# Nanobody substitutions against a DUF1971 protein

The target is a DUF1971 domain-containing protein from Pseudomonadota.

Target sequence: MTAPYKSTPQFTENSLPDALRNAHNTKEGVWGLLVVEEGTVRLVFHDPARTIHVRPDQPAVIPPQAIHHVEIDGPMRMHVEFYQSEPSPPVA

Starting nanobody, numbered sequentially along the chain: QLQLVESGGGLVQAGGSMRLSCAASGTIDYYITGWHRQAPGKQRELVAKILGTYIEYDDSVKGRFTISRDNTKNTVYLQMNSLKVEDTAVYYCAALDILRPLEDYWGQGTQVTVSS

The predicted pose of the binder on its target:
Amino acid sequence: MTAPYKSTPQFTENSLPDALRNAHNTKEGVWGLLVVEEGTVRLVFHDPARTIHVRPDQPAVIPPQAIHHVEIDGPMRMHVEFYQSEPSPPVA
Amino acid sequence: QLQLVESGGGLVQAGGSMRLSCAASGTIDYYITGWHRQAPGKQRELVAKILGTYIEYDDSVKGRFTISRDNTKNTVYLQMNSLKVEDTAVYYCAALDILRPLEDYWGQGTQVTVSS
Repeated sequence: MTAPYKSTPQFTENSLPDALRNAHNTKEGVWGLLVVEEGTVRLVFHDPARTIHVRPDQPAVIPPQAIHHVEIDGPMRMHVEFYQSEPSPPVA
Repeated sequence: QLQLVESGGGLVQAGGSMRLSCAASGTIDYYITGWHRQAPGKQRELVAKILGTYIEYDDSVKGRFTISRDNTKNTVYLQMNSLKVEDTAVYYCAALDILRPLEDYWGQGTQVTVSS
């Protein structure tokens, strides 16, 4: 597994930017990995519509250009890692 | 392409105040925006950053500097109070994209000189 070339700061339910809570996508060739340190978040893809519940041992891959947003409803900590190739999700 | 233009630098006496501005050519809602500085002969160091409601300061400026932004003007501000000679540096505005990250964007820098 390659290392990410960029990562966000760690966000909580009080600090998650509105931009991540609204529809957005990465550019061509850019993969995201949503990593939860505590709690859970919902990763919502728009086309096709589906929702992934992301937990600390189950980081979620965000493919290039996939329109998505993040939903929260309780205490959590998370960050996003960015890769120039598909990250291999870890097996817990 | 996001362009960043700093203004407000200049000469100030120790103990004085100065306000820097950084105007962005587009929305900054999904950028980590902030200020770094580079004193002569030293490495560039973080001063402050802001991301939505999240604000972080370097320990050397806490209580003296305040970062803020005006979303309607796509502008980030740094209010610098109780300035010390050690604050003398070129101050750079930076924007780091957290949604589609390819590049960091930097301004040209504005000189702040604090005289004793």

All structures and binding outcomes here are computed predictions; none has been measured.

## Step 1

The starting nanobody has no reliably modelled position on the target, so its contacts are unknown. What does L99→Y + R100→D in its CDR3 loop do?

The pair is predicted to be deleterious, and the start remains the baseline. The variant cannot be placed reliably either, so contacts offer no explanation.

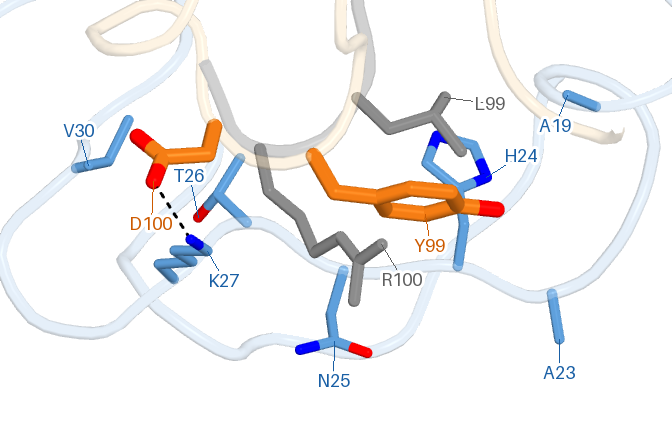
L99→Y + R100→D near target H24, T26 and K27, with old side chains gray, new ones orange and target residues blue. The close-ups each come from a single predicted structure, whose polar contacts are dashed; a bond that most other predictions lack is treated as absent in the text.

## Step 2

With no contacts yet to go on, how does L96→F + P101→G, also in CDR3, fare?

This is a far better predicted binder and becomes the baseline. F96 grazes target K6, and the G101 backbone hydrogen-bonds to target Y5. Glycine may permit a loop shape that rigid proline forbids, though neither substitution is tested alone.

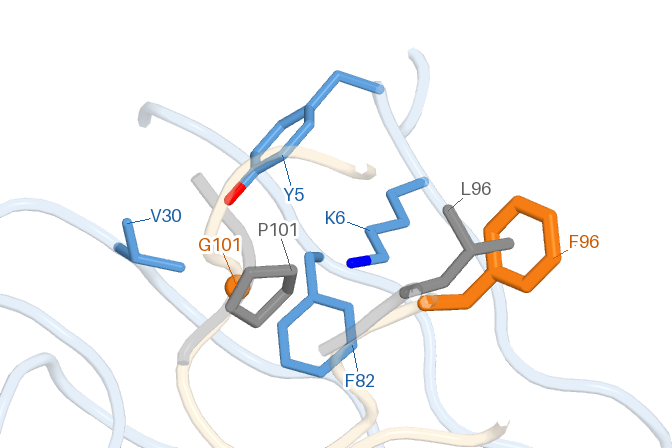
L96→F + P101→G with target Y5, K6, V30 and F82.

## Step 3

In CDR2, Y54 rests against target P9, F11 and S15, while binder G101 bonds to target Y5. What follows from Y54→N + G101→F?

The combination is computed to be strongly unfavorable and is dropped. No dependable binding mode remains. Losing the aromatic ring at 54, crowding the loop at 101, or both could be responsible.

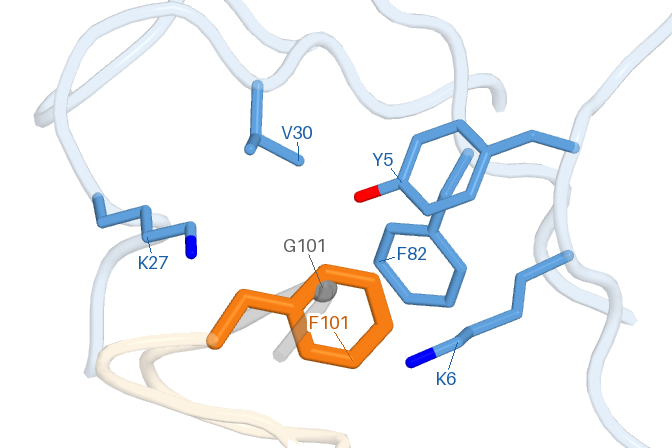
G101→F among target Y5, K27, V30 and F82.

## Step 4

Binder D104 forms a salt bridge with target K6, next to the Y5 that binder G101 contacts. How does G101→S + D104→T compare with the baseline?

It is a much poorer predicted binder, so the baseline stands. The nanobody's placement becomes uncertain. Threonine lacks the charge for a salt bridge, and even serine may restrict the backbone at 101, but their effects cannot be separated.

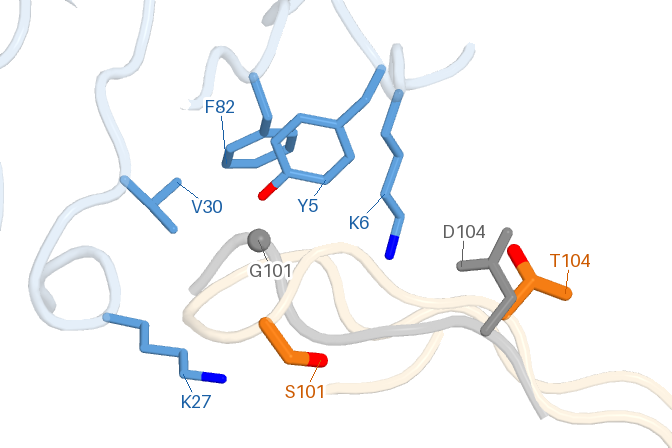
G101→S + D104→T laid onto the baseline's pose, near target Y5, K6 and F82.

## Step 5

What happens when G101→R alone replaces the binder glycine whose backbone bonds to target Y5?

Arginine is predicted to be highly deleterious, and glycine stays. The complex no longer has a well-defined arrangement. This isolated substitution suggests that position 101 needs glycine's small size or backbone freedom; a positive charge near target K27 might also hurt.

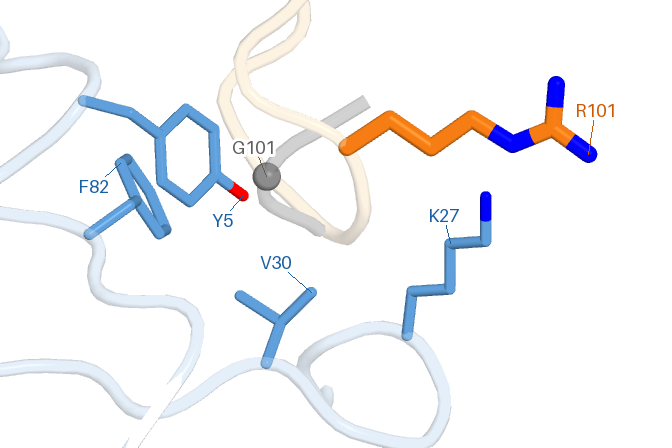
G101→R overlaid on the baseline's pose, with target Y5, K27, V30 and F82.

## Step 6

Binder L99 nestles against target A19, L20 and H24, and binder R100 hydrogen-bonds to target K27, backbone to backbone. What is the effect of L99→I + R100→L?

The pair is computed to be unfavorable and is not kept. I99 meets the same partners, while L100 retains the backbone bond and adds packing against target T26 and K27. These contacts do not explain the decline.

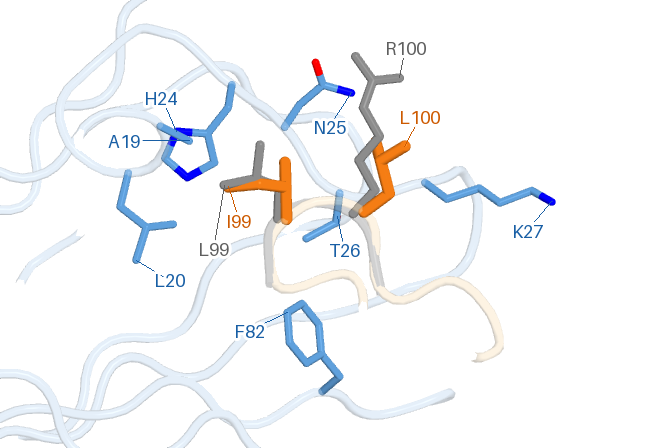
L99→I + R100→L beside target A19, L20, H24, T26 and K27.

## Step 7

L51 in CDR2 touches target P17. L102 in CDR3 lies against target K27 and bonds through its backbone to target K6. Where does L51→I + L102→G lead?

It gives a far better predicted binder, the new baseline. I51 now meets target P9, and the G102 backbone takes over from G101 in bonding to target Y5. Binder F96 settles against target Y5, K6 and F82, although binder Y54 leaves target F11 and binder D97 loses its backbone bond to K6. The added glycine may let CDR3 seat its phenylalanine more snugly, but I51 could also contribute.

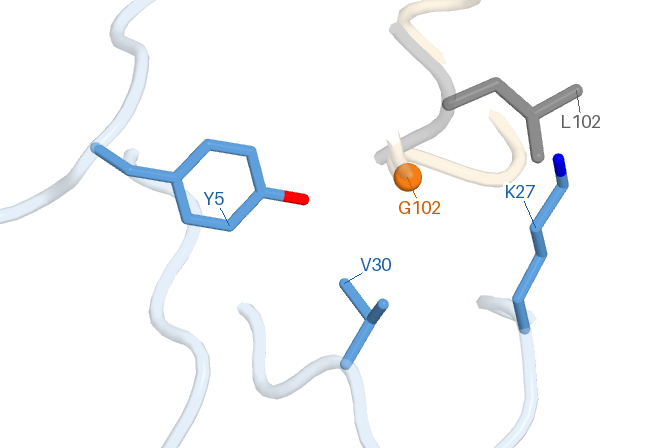
L102→G with target Y5, K27 and V30.

## Step 8

Binder D104 still pairs with target K6. What does D104→W, exchanging an acid for a large aromatic group, do?

Tryptophan is computed to be very unfavorable, so aspartate is retained. The variant has no trustworthy placement. The salt bridge probably helps anchor CDR3, though the added bulk may be a problem too.

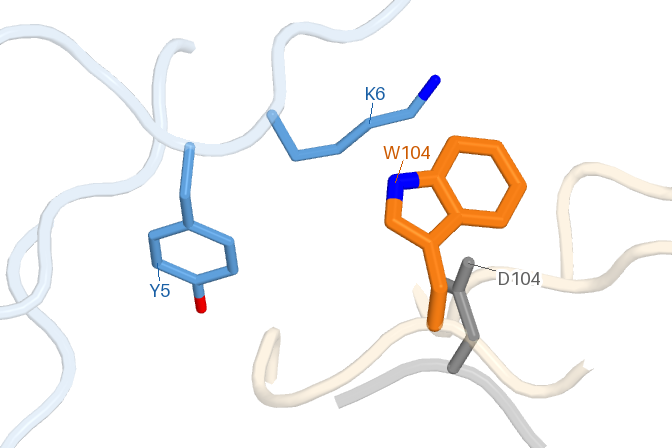
D104→W next to target Y5 and K6.

## Step 9

The backbone of binder G102 hydrogen-bonds to target Y5. How does the design respond to G102→R?

It becomes a poorer predicted binder, and the baseline holds. R102 only brushes target K27, and the bond to Y5 shifts back to binder G101. A side chain here seems to disturb the loop's fit while offering little in return.

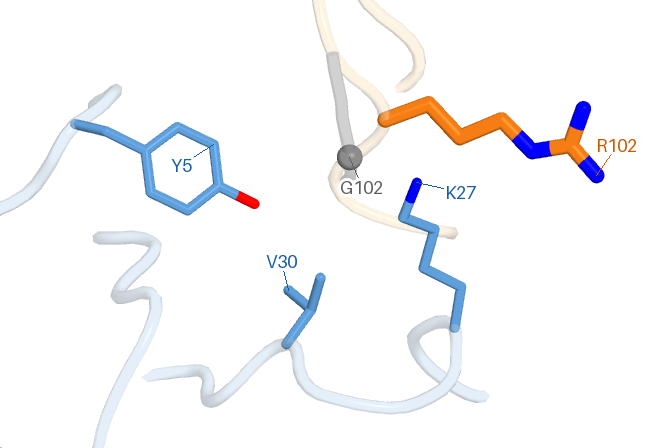
G102→R near target Y5, K27 and V30.

## Step 10

Binder F96 sits against target Y5, K6 and F82, while binder G101 skims target Y5, K27, V30 and F82. What comes of F96→E + G101→Q?

The pair is predicted to be strongly deleterious and is discarded. E96 forms a salt bridge with target K6 and Q101 presses against target V30 and F82, but the aromatic packing at 96 and the bond from binder G102 to target Y5 disappear. CDR2 also shifts, with I51 moving from target P9 to P17. The new contacts apparently cannot replace the old fit, and either substitution could be the cause.

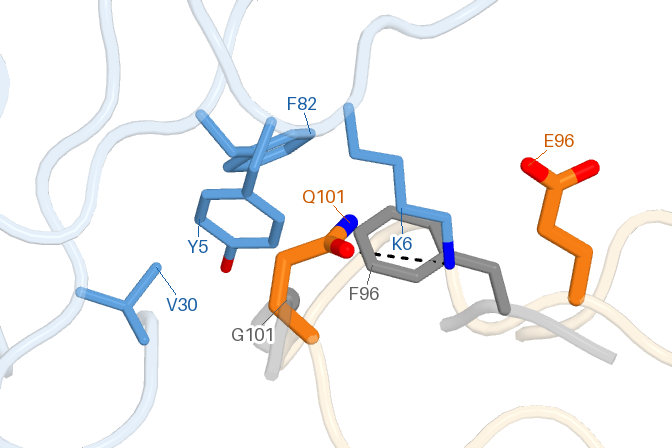
F96→E + G101→Q with target Y5, K6, V30 and F82.

## Step 11

Histidine is shorter than arginine and usually uncharged. What does G102→H do at the binder position whose backbone bonds to target Y5?

The substitution is computed to be unfavorable, leaving the baseline unchanged. H102 contacts target K27 and bonds through its backbone to target K6, as leucine did. The Y5 bond returns to binder G101, and binder I98 loses target F11. Leucine, arginine and histidine all go with this shifted bond, suggesting that the preferred loop shape depends on glycine.

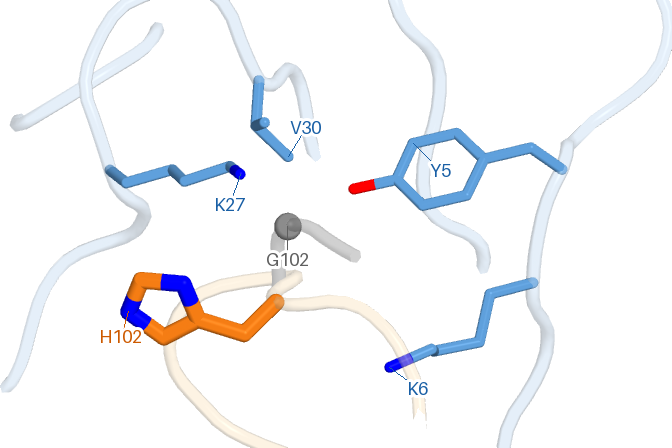
G102→H among target Y5, K6, K27 and V30.

## Step 12

Binder R100 lies along target K27 with their backbones bonded, and binder D104 pairs with target K6. How does R100→F + D104→Y fare?

The result is a much poorer predicted binder and is set aside. F100 preserves the K27 contacts, but Y104 finds no lasting partner. Binder Y30, I51 and F96 lose target A19, P9 and Y5, respectively, as CDR2 moves toward target F11, N14 and P17. Step 8 makes the missing salt bridge a likely cause, without clearing F100.

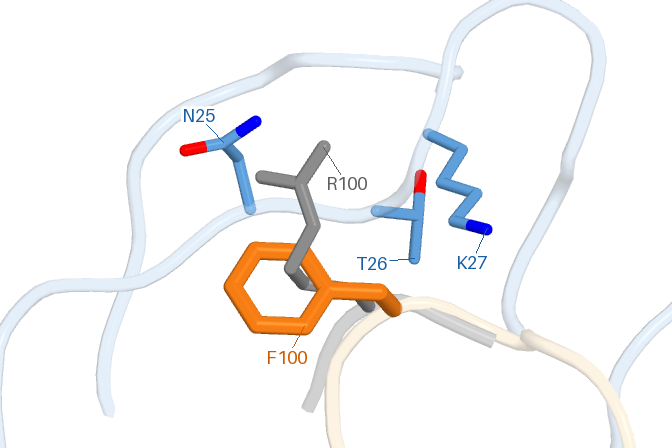
R100→F beside target N25, T26 and K27.

## Step 13

Binder I51 touches target P9, and binder L99 covers target A19, L20 and H24. What is expected of I51→W + L99→H?

Together they are predicted to be highly deleterious, and neither is kept. W51 reaches target F11 and P17 and hydrogen-bonds to the target S15 backbone. However, H99 loses target L20, binder Y54 leaves target P9, and binder F96 leaves target Y5 and F82. Bulk at 51 may displace the nanobody, or polar histidine may suit the nonpolar helical patch poorly.

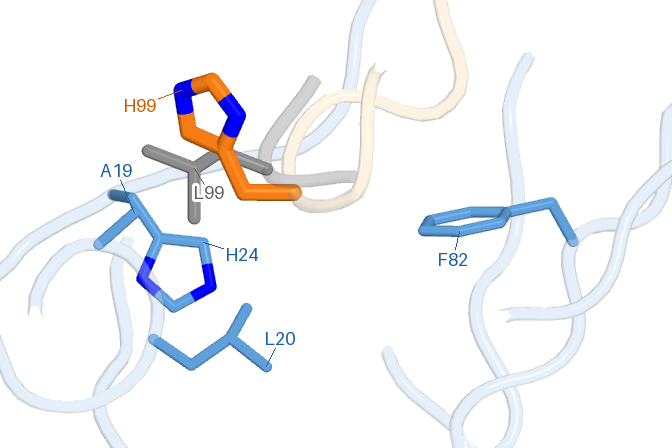
L99→H with target A19, L20, H24 and F82.

## Step 14

Y31 in CDR1 has no persistent target contact, whereas binder R100 engages target K27. What does Y31→S + R100→N change?

The pair is computed to be strongly unfavorable, so the baseline carries on. S31 likewise lacks a steady partner, and N100 keeps the K27 contacts while adding a hydrogen bond to the target N25 backbone. The contacts leave this outcome unexplained; Y31 might support the nanobody's own loops.

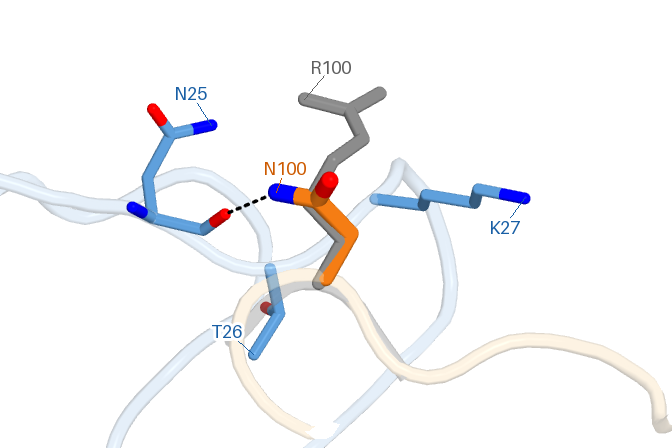
R100→N near target N25, T26 and K27.

## Step 15

Binder L99 contacts target A19, L20 and H24, while binder Y105 just reaches target K27. How does L99→I + Y105→W compare?

It is a poorer predicted binder and is not carried forward. I99 keeps the same neighbors, and W105 makes no stable contact. Isoleucine also appears in step 6, so its branching may fit less well, but it is never tested alone.

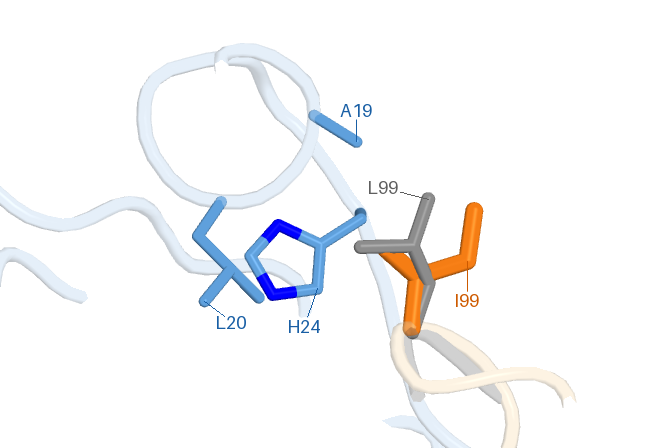
L99→I against target A19, L20 and H24.

## Step 16

In CDR2, Y54 rests on target P9. What does Y54→W do?

Tryptophan is predicted to be beneficial and joins the baseline. W54 still lies against target P9, and its broader ring system plausibly covers the proline more fully.

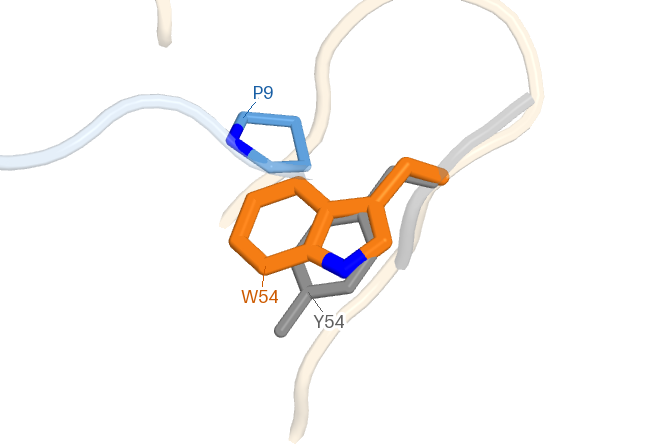
Y54→W beside target P9.

## What the target wants from a binder

The best design overall carries L51→I + Y54→W + L96→F + P101→G + L102→G. It is a far better predicted binder than the start, with a confidently modelled interface.

Final sequence: QLQLVESGGGLVQAGGSMRLSCAASGTIDYYITGWHRQAPGKQRELVAKIIGTWIEYDDSVKGRFTISRDNTKNTVYLQMNSLKVEDTAVYYCAAFDILRGGEDYWGQGTQVTVSS

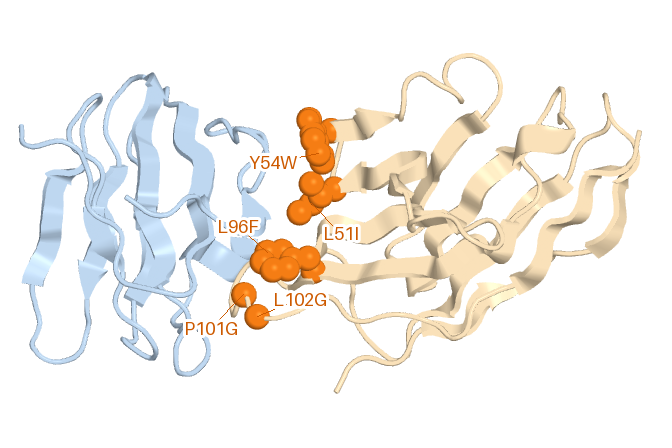
The whole final complex, with the target pale blue, the binder pale orange and side chains that differ from the start as orange spheres.

The predictions favor an interface carried by CDR3, largely through nonpolar packing. Aromatic F96 meets target Y5, K6 and F82; aliphatic I98 meets target T8, F11, P17 and L20; and L99 meets target A19, L20 and H24. They also favor glycines at binder 101 and 102, with the latter's backbone bonded to target Y5, and an acid at 104 facing target K6. Binder R100 holds target K27 partly through its backbone, so other residues can keep that bond, though no variant replacing it comes out ahead.

Outside CDR3, binder Y30 contacts target A19, and the favored design sets isoleucine at 51 and a large aromatic at 54 against target P9.

The predictions argue against side chains at binder 101 or 102, against losing the charge at 104 and, less certainly, against polar residues at 96 or 99. Variants that gain a hydrogen bond or salt bridge while giving up the central aromatic packing are expected to bind more weakly.